Scientist: The target is an esterase from Gammaproteobacteria, possibly just one domain of it: MKFSILISILFSSLSFAGEVYDKFPEQIEANEKYVFYSHGFIVEGTNPTPKNERWGVYEFPAIKKSLADSQYNLIAYHRPKGTDPFVHAKSLASDVRKLLKKGVAANHITIIGFSRGAFITSLTSHYLEETPVNTVLLAGCGRIVSNKYSDIKINGDFLSIYETTDGAATCEILRNRSPKLTSFDEISITTGEEHGAFYRPITEWVVPLKKWVVEKSS

The starting binder is a nanobody, numbered sequentially along its chain: EVQLVESGGGLVQPGGSLRLSCAASGRTDEIFEDGWFRQAPGQEREFVALIVAQTGRTDYSDSAKGRFTISRDNAKNTVYLQMNSLKPEDTGVYFCAARVWGDGPFDYWGQGTQVTVSS

Here is the predicted structure of the unmutated complex.
């Protein structure tokens, strides 16, 4: 009677997907997905829920909670008051390159920005020309991006979401000047809330954004 | 930087009209939105009207609706406020303002122009 002890080493996979980070993660998993969210101008500082006189409370914590998903890791920095958008965009591009160096696939990385955060995000995509990632702009094509910094080009797969009563509208000018786009998708939403539609995690932009991120990360 | 200079204020009788102008110079290609505000003596500055530079969409305070019209001449970088059916309560200093970010503050202000509505 031969007693063979078969030691079955059960490798349980540790999943870190669905985590929400306010700083760059200490541990990177090459097979996971990462999503950056850059908030708008009014949130810069120490107050995560500032009030705008026209659009009410910017609910940054609620946006992070709503954007959180078991299919990816959300990274959402709270920028200090007076943040230089060019310096921050270069730092954000460096963070993306750290993920790429750790073996995260480029299409598993998405950068998202709203308003001033969309300007930062557009600069970040511009700086990542050699290895484009997925890019989402929310109310991103105001005159800063469209007119003043006309040298900004977006690369890779791109989604624009804008609110039809807002001052920032279509990103078609960005499409027309960006020769290294892989895809250009655009959604308009009609809420009557203008810029303020993106202050809160309403289904009109959150649902299609998360669907697009999951689809482009496949 | 953006510089804003108002003109067109003055003394007018009730029921009269005035047209204010706001000439913008400097880095005007970054302006997201222009606004008109007013301040009566002893009161806080209040919103009157706004216009979105890129789309031309407008908004008005309740007191301005139907009487005031904001417009923008992009070629001249000039914003106008046509004020009709003026009332004594419209008396005050009128300021034009501009913001660069939709969710940012109005960073640029003119020095103001006086409007006085009295018999």
């Amino acid at each position: 009677m031969k007693f063979s002890i078969l030691i079955s080493i059960l490798f349980s996979s540790l999943s870190f997907a669905g985590e929400v980070y306010d700083k760059f993660p200490e541990q990177i998993e090459a097979n996971e997905k990462y999503v950056f969210y850059s908030h708008g101008f009014i949130v810069e500082g120490t107050n995560p829920t500032p009030k705008n006189e026209r659009w009410g409370v910017y609910e940054f914590p609620a946006i992070k909670k709503s954007l959180a998903d078991s299919q990816y890791n959300l990274i959402a920095y709270h920028r200090p008051k007076g943040t230089d958008p060019f310096v921050h965009a270069k730092s954000l591009a460096s963070d993306v390159r750290k993920l790429l160096k750790k073996g995260v696939a480029a299409n598993h990385i998405t950068i998202i920005g709203f308003s001033r955060g969309a300007f930062i995000t557009s600069l970040t995509s511009h700086y990542l020309e050699e290895t484009p990632v997925n890019t989402v702009l929310l109310a991103g094509c105001g005159r800063i991006v469209s007119n003043k910094y006309s040298d900004i080009k977006i690369n890779g797969d791109f989604l624009s979401i804008y609110e039809t009563t807002d001052g920032a509208a279509t990103c078609e000018i960005l499409r027309n000047r960006s020769p290294k786009l892989t895809s250009f998708d655009e959604i308009s939403i009609t809420t009557g809330e203008e810029h303020g539609a993106f202050y809160r995690p309403i289904t009109e932009w959150v649902v299609p954004l998360k669907k697009w991120v999951v689809e482009k990360s496949s | 930087e953006v510089q804003l200079v108002e003109s067109g204020g003055g003394l007018v009788q009730p029921g009269g009209s005035l047209r204010l102008s706001c000439a913008a110079s400097g880095r005007t290609d970054e302006i997201f939105e222009d606004g008109w505000f007013r301040q009566a003596p002893g009161q806080e500055r209040e919103f009157v009207a706004l216009i979105v530079a890129q789309t031309g969409r407008t908004d008005y305070s309740d007191s301005a609706k139907g009487r005031f019209t904001i417009s923008r001449d992009n070629a001249k970088n000039t914003v106008y406020l046509q004020m009709n059916s003026l009332k004594p309560e419209d008396t005050g200093v009128y300021f034009c303002a501009a913001r660069v970010w939709g969710d940012g503050p109005f960073d640029y202000w003119g020095q103001g122009t006086q409007v006085t509505v009295s018999s």

How does it sit?

Colleague: All the structures and binding outcomes here are computed, not measured. In CDR3, the binder's Trp101 rests against the target's Phe41, Arg116, Phe119 and Ile144, while binder Asp103 and Pro105 also meet Phe41. CDR1 and CDR2 reach the target's Arg143 and the loop around Gly167. Salt bridges include binder Glu30 to target Lys148, Glu33 to target Arg54, and Arg57 to target Glu194.

Scientist: Would D103R in CDR3 be worth keeping?

Colleague: No, predicted binding declines sharply. Binder Asp103 hydrogen-bonds to the backbone of target Phe41 and lies against that residue, Trp55, His195 and Tyr199. With arginine, the binder cannot be placed reliably. A long, positive side chain may suit this largely aromatic site poorly.

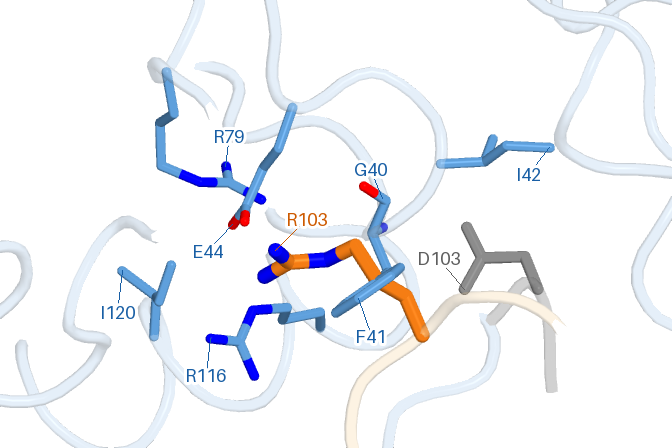
D103R overlaid on the earlier pose near target Phe41, Ile42 and Arg116, with the old side chain gray, the new one orange and target residues blue. Only one of the repeated predictions is pictured each time, with dashes for its possible hydrogen bonds; the text counts only contacts that most of the models share.

Scientist: Do F32Y in CDR1 and Q54N in CDR2 together weaken or strengthen the grip?

Colleague: They strengthen it in the prediction, so this becomes the working design. Binder Phe32 simply rests on target Gly167 and Ala168, whereas tyrosine, with its hydroxyl, hydrogen-bonds to Asp166 and the Gly167 backbone. Binder Gln54 bonds to the backbone of target Cys141; the shorter asparagine bonds to Arg143 and the Gly167 backbone instead. Binder Val52 and Ala53 lose their packing. The new polar contacts plausibly outweigh that, but neither substitution can take the credit alone.

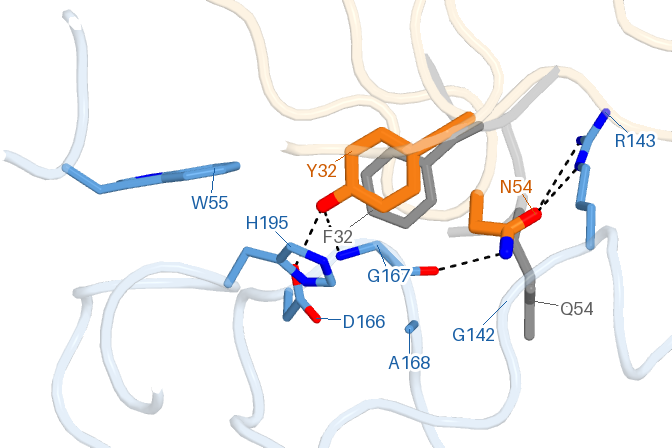
F32Y and Q54N beside target Arg143, Asp166, Gly167 and Ala168.

Scientist: What does a variant with D29Y and Y32D, both in CDR1, do to the association?

Colleague: It is predicted to weaken it greatly. Binder Asp29 lies against target Asn147, and Tyr32 holds the Gly167 loop, but the variant has no dependable pose. Aspartate at 32 would lack tyrosine's reach and might repel target Asp166, though the added bulk at 29 could also matter.

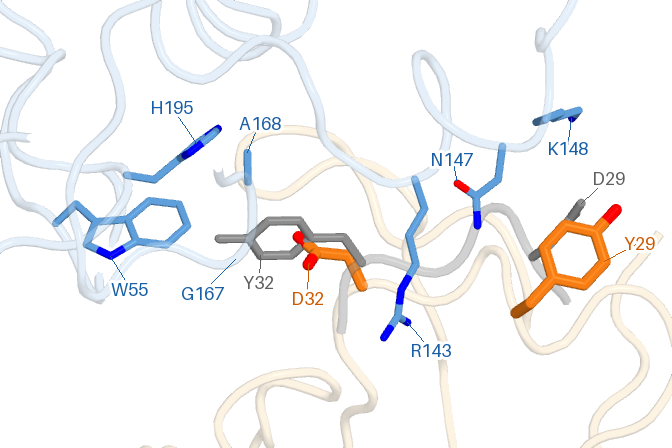
D29Y and Y32D near target Asn147, Lys148 and Gly167.

Scientist: With R99Y and G102D in CDR3, would the binder lose grip?

Colleague: Yes, its modelled grip loosens a great deal. In the working design, binder Arg99 sits near the like-charged target Arg54, and Gly102 only grazes Asn52, Arg54, Trp55 and His195. Any relief from removing that repulsion is not enough, and with the binding geometry uncertain, I cannot say which substitution does the harm.

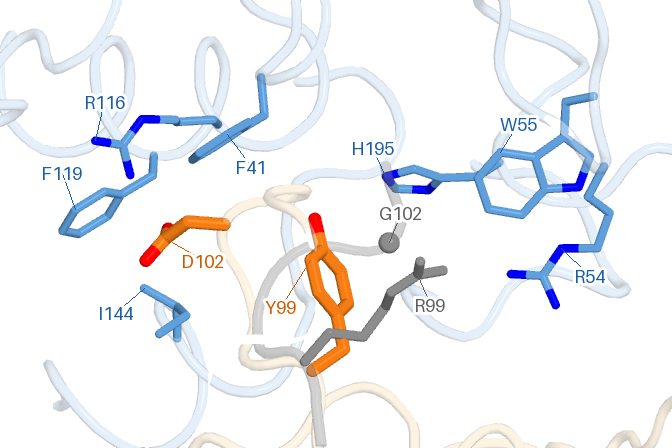
R99Y and G102D overlaid on the earlier pose near target Arg54, Trp55 and His195.

Scientist: Is I31V in CDR1 likely to strengthen binding?

Colleague: Yes, the prediction improves, and Val31 joins the working design. Isoleucine and the smaller valine both merely brush target Arg143, so the contacts don't explain the gain.

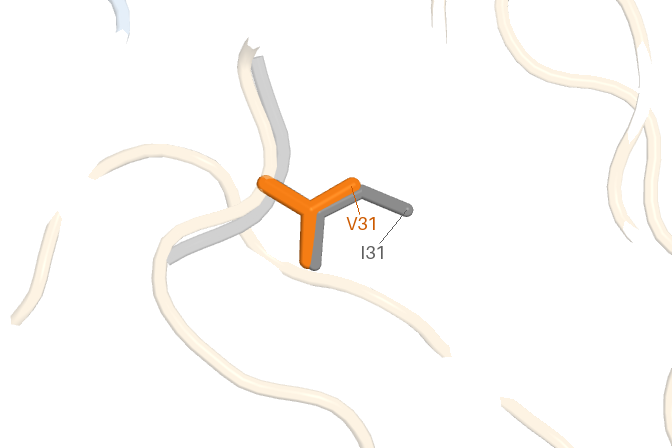
I31V, with no target residue close enough to be drawn.

Scientist: Any binding penalty from G104L in CDR3?

Colleague: Yes, a heavy predicted penalty. Binder Gly104 hardly meets target Phe41, and leucine leaves the placement of the binder unresolved. Glycine allows backbone angles that other residues resist, so the loop may need that freedom, or simply lack room here.

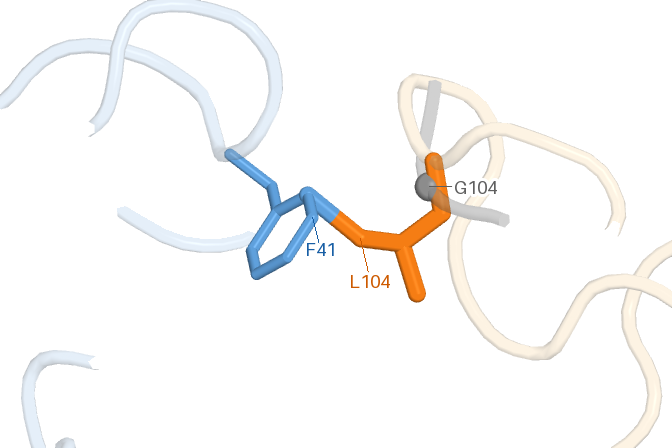
G104L next to target Phe41.

Scientist: Would N54S in CDR2 be worth adopting?

Colleague: No, computed binding declines. Serine keeps the hydrogen bond to the backbone of target Gly167, but loses asparagine's bond to Arg143 and its packing against both residues. It seems too short to bridge them.

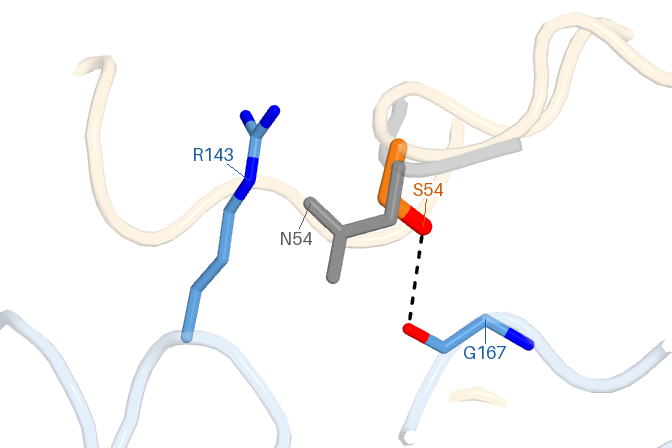
N54S with target Arg143 and Gly167.

Scientist: Does G102L in CDR3 weaken or strengthen the grip?

Colleague: It weakens the predicted grip severely. Binder Gly102 skims target Trp55 and His195, and no convincing complex emerges with leucine. Its branched side chain may fit badly there, despite being hydrophobic.

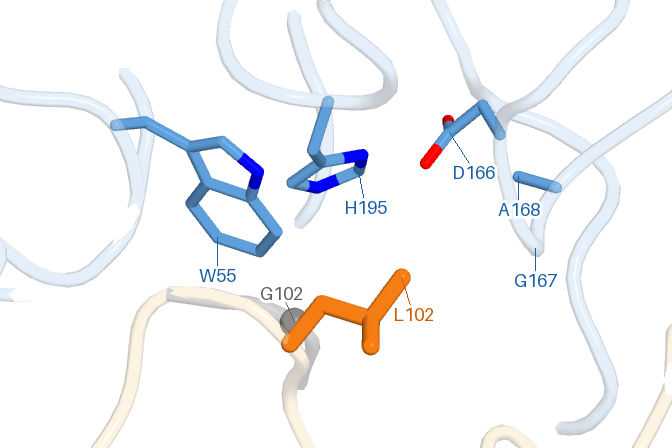
G102L near target Trp55 and His195.

Scientist: How does the association change with Y32F in CDR1 plus P105D in CDR3?

Colleague: It becomes far weaker in the prediction, with no trustworthy pose. Phenylalanine lacks the hydroxyl of binder Tyr32, which bonds to the target's Asp166 and Gly167, while aspartate puts a charge where Pro105 rests on target Phe41. Either could hurt, though the starting design does hold a pose with Phe32.

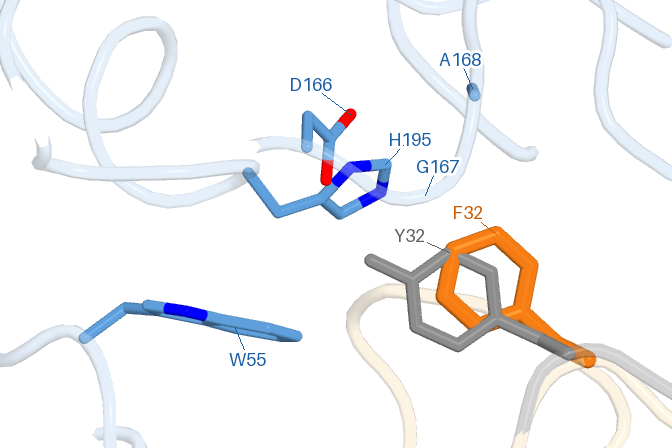
Y32F beside target Asp166, Gly167 and Ala168.

Scientist: Would the binder lose grip with N54I in CDR2 and D103S in CDR3?

Colleague: Yes, the expected loss is large. Isoleucine's side chain cannot form hydrogen bonds as binder Asn54 does. Serine shortens and neutralizes Asp103, which now lies against target Phe41, Ile42 and Tyr199 and bonds to the Ile42 backbone. The variant's position is uncertain, and the two effects cannot be separated.

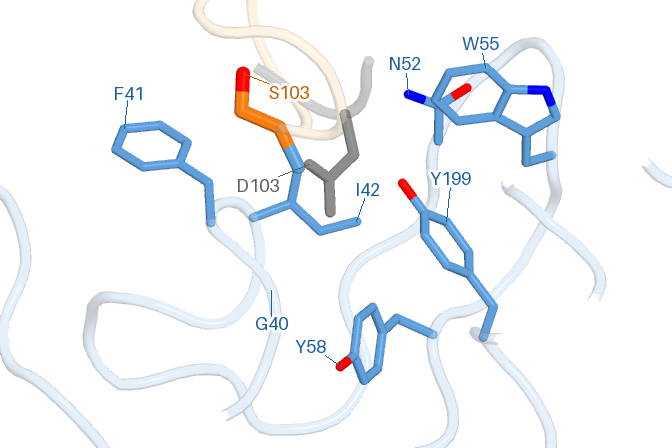
D103S among target Phe41, Ile42, Trp55 and Tyr199.

Scientist: Is P105G alone, in CDR3, likely to strengthen binding?

Colleague: No, it is predicted to weaken it drastically, leaving no clear binding arrangement. Glycine removes both the ring that rests on target Phe41 and proline's restraint on the backbone. Either may be important.

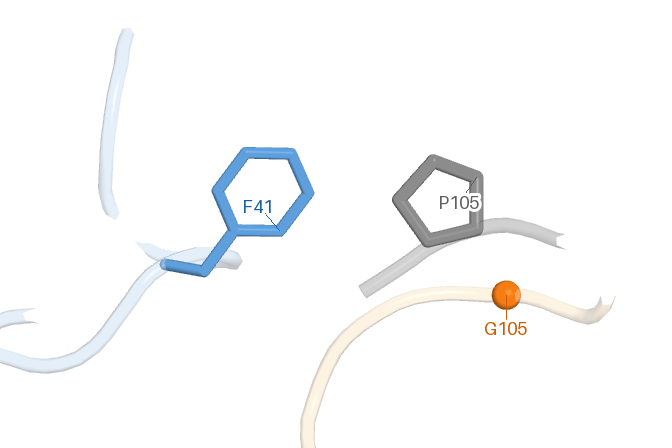
P105G next to target Phe41.

Scientist: Any penalty from G102E in CDR3?

Colleague: Yes, a large computed penalty. Glutamate does pack against target Trp55 and His195, which glycine only skims, and binder Asp29 trades its contact with target Asn147 for a backbone hydrogen bond to Arg143. But binder Tyr32 loses its bonds to target Asp166 and Gly167. A local contact apparently comes at the expense of better ones elsewhere.

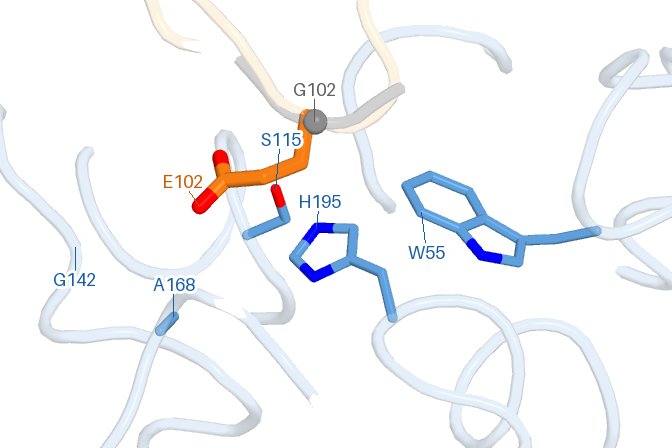
G102E near target Trp55, Ser115 and His195.

Scientist: Would R57Y in CDR2 be worth keeping?

Colleague: No, predicted binding falls steeply and the pose becomes unreliable. Binder Arg57 lies against target Glu194 and forms a salt bridge that neutral tyrosine cannot replace. That pairing probably outweighs any repulsion from the nearby target Arg54.

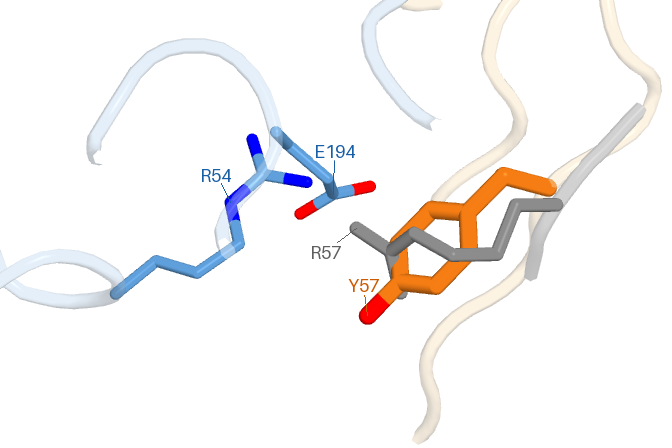
R57Y overlaid on the earlier pose near target Arg54 and Glu194.

Scientist: Does G102P in CDR3 weaken or strengthen the grip?

Colleague: It strengthens the modelled grip and enters the working design. Proline turns glycine's glancing contact with target Trp55 and His195 into packing, although binder Asp103 gives up its contact with target Phe41 and its bond to the Ile42 backbone. Glutamate packs there too, so contact alone is not the explanation. Proline's compact ring may fit where longer side chains don't, while also steadying the loop.

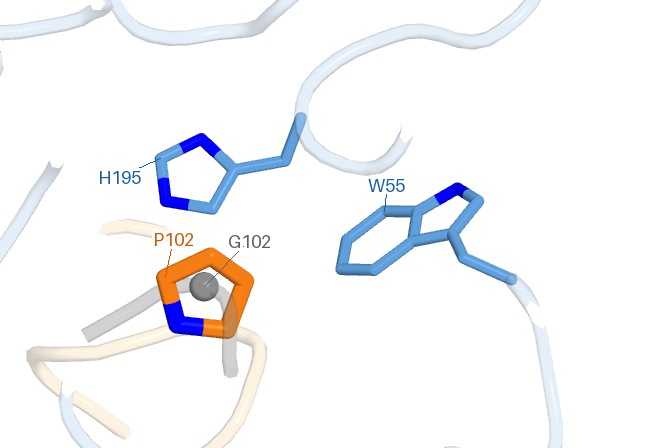
G102P with target Trp55 and His195.

Scientist: Does R27N in CDR1 weaken or strengthen the association?

Colleague: Neither; the prediction is about the same, so Arg27 stays. The arginine is only just in touch with target Asn147 and Lys148. Asparagine rests against Lys148, and binder Thr28 and Val31 gain backbone hydrogen bonds to target Arg143, yet these extra contacts bring no evident benefit.

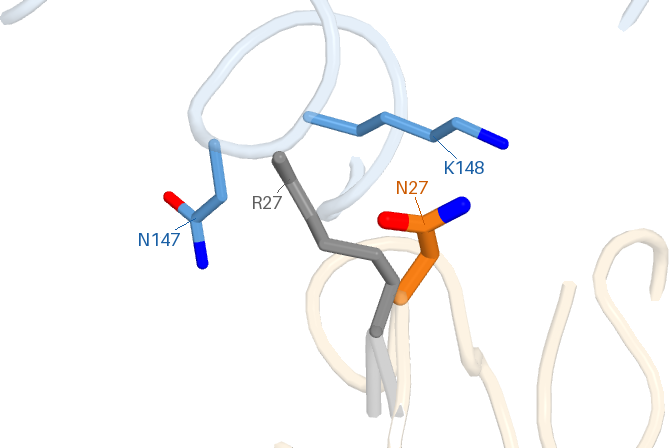
R27N near target Asn147 and Lys148.

Scientist: With W101F in CDR3, would the binder lose grip?

Colleague: No, its predicted grip tightens, and the substitution is kept. Phenylalanine meets the same target residues as tryptophan: Phe41, Ser115, Arg116, Phe119 and Ile144. The smaller ring may sit more comfortably in this largely hydrophobic pocket, but the contacts don't settle why.

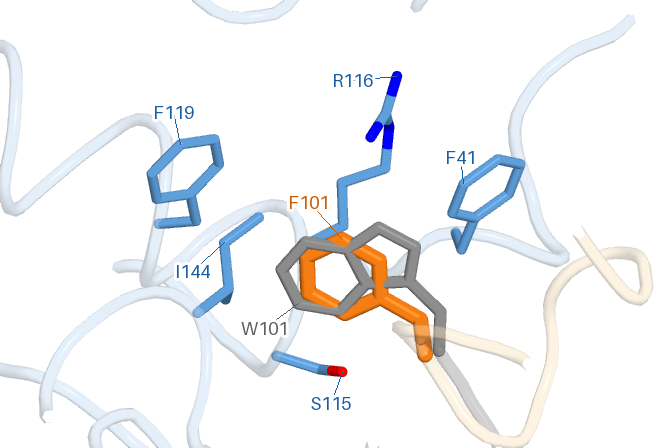
W101F among target Phe41, Ser115, Arg116, Phe119 and Ile144.

Scientist: Which design is best overall?

Colleague: The one carrying I31V, F32Y, Q54N, W101F and G102P, which has a confidently modelled interface and far better predicted binding than the start: EVQLVESGGGLVQPGGSLRLSCAASGRTDEVYEDGWFRQAPGQEREFVALIVANTGRTDYSDSAKGRFTISRDNAKNTVYLQMNSLKPEDTGVYFCAARVFPDGPFDYWGQGTQVTVSS

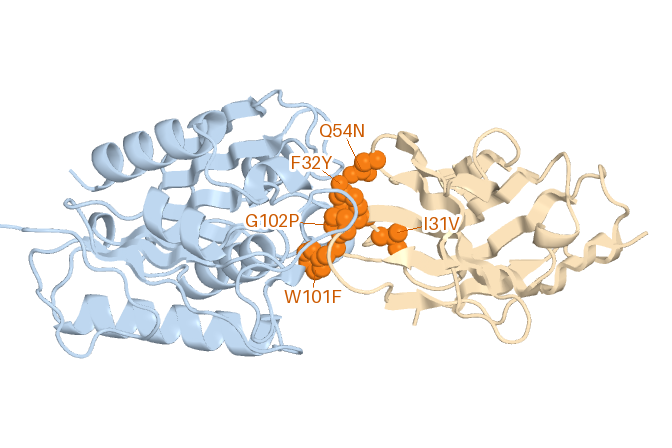
The final complex, with the target pale blue, the binder pale orange and side chains that differ from the start as orange spheres.

Scientist: So what does this target want from a binder?

Colleague: The predictions favor compact rings in CDR3: Phe101 in the pocket around target Phe119 and Ile144, Pro102 against target Trp55 and His195, and Pro105 on target Phe41. Between the prolines, they favor keeping Asp103, which ends up hydrogen-bonded to target Tyr199, and Gly104.

Around the target's Arg143, Asp166 and Gly167, they favor hydrogen-bonding side chains with the right reach, namely the binder's Tyr32 and Asn54, introduced as a pair. Binder Arg57 supplies a positive partner for target Glu194. The binder's Glu30 and Glu33 keep their salt bridges to target Lys148 and Arg54, though no variant tests them. Valine is preferred at binder position 31, and arginine and asparagine fare alike at 27.

The predictions argue against leucine or glutamate at binder position 102, arginine at 103, leucine at 104, glycine at 105, serine at 54 and tyrosine at 57. They also suggest judging a new contact by what it costs the rest of the interface.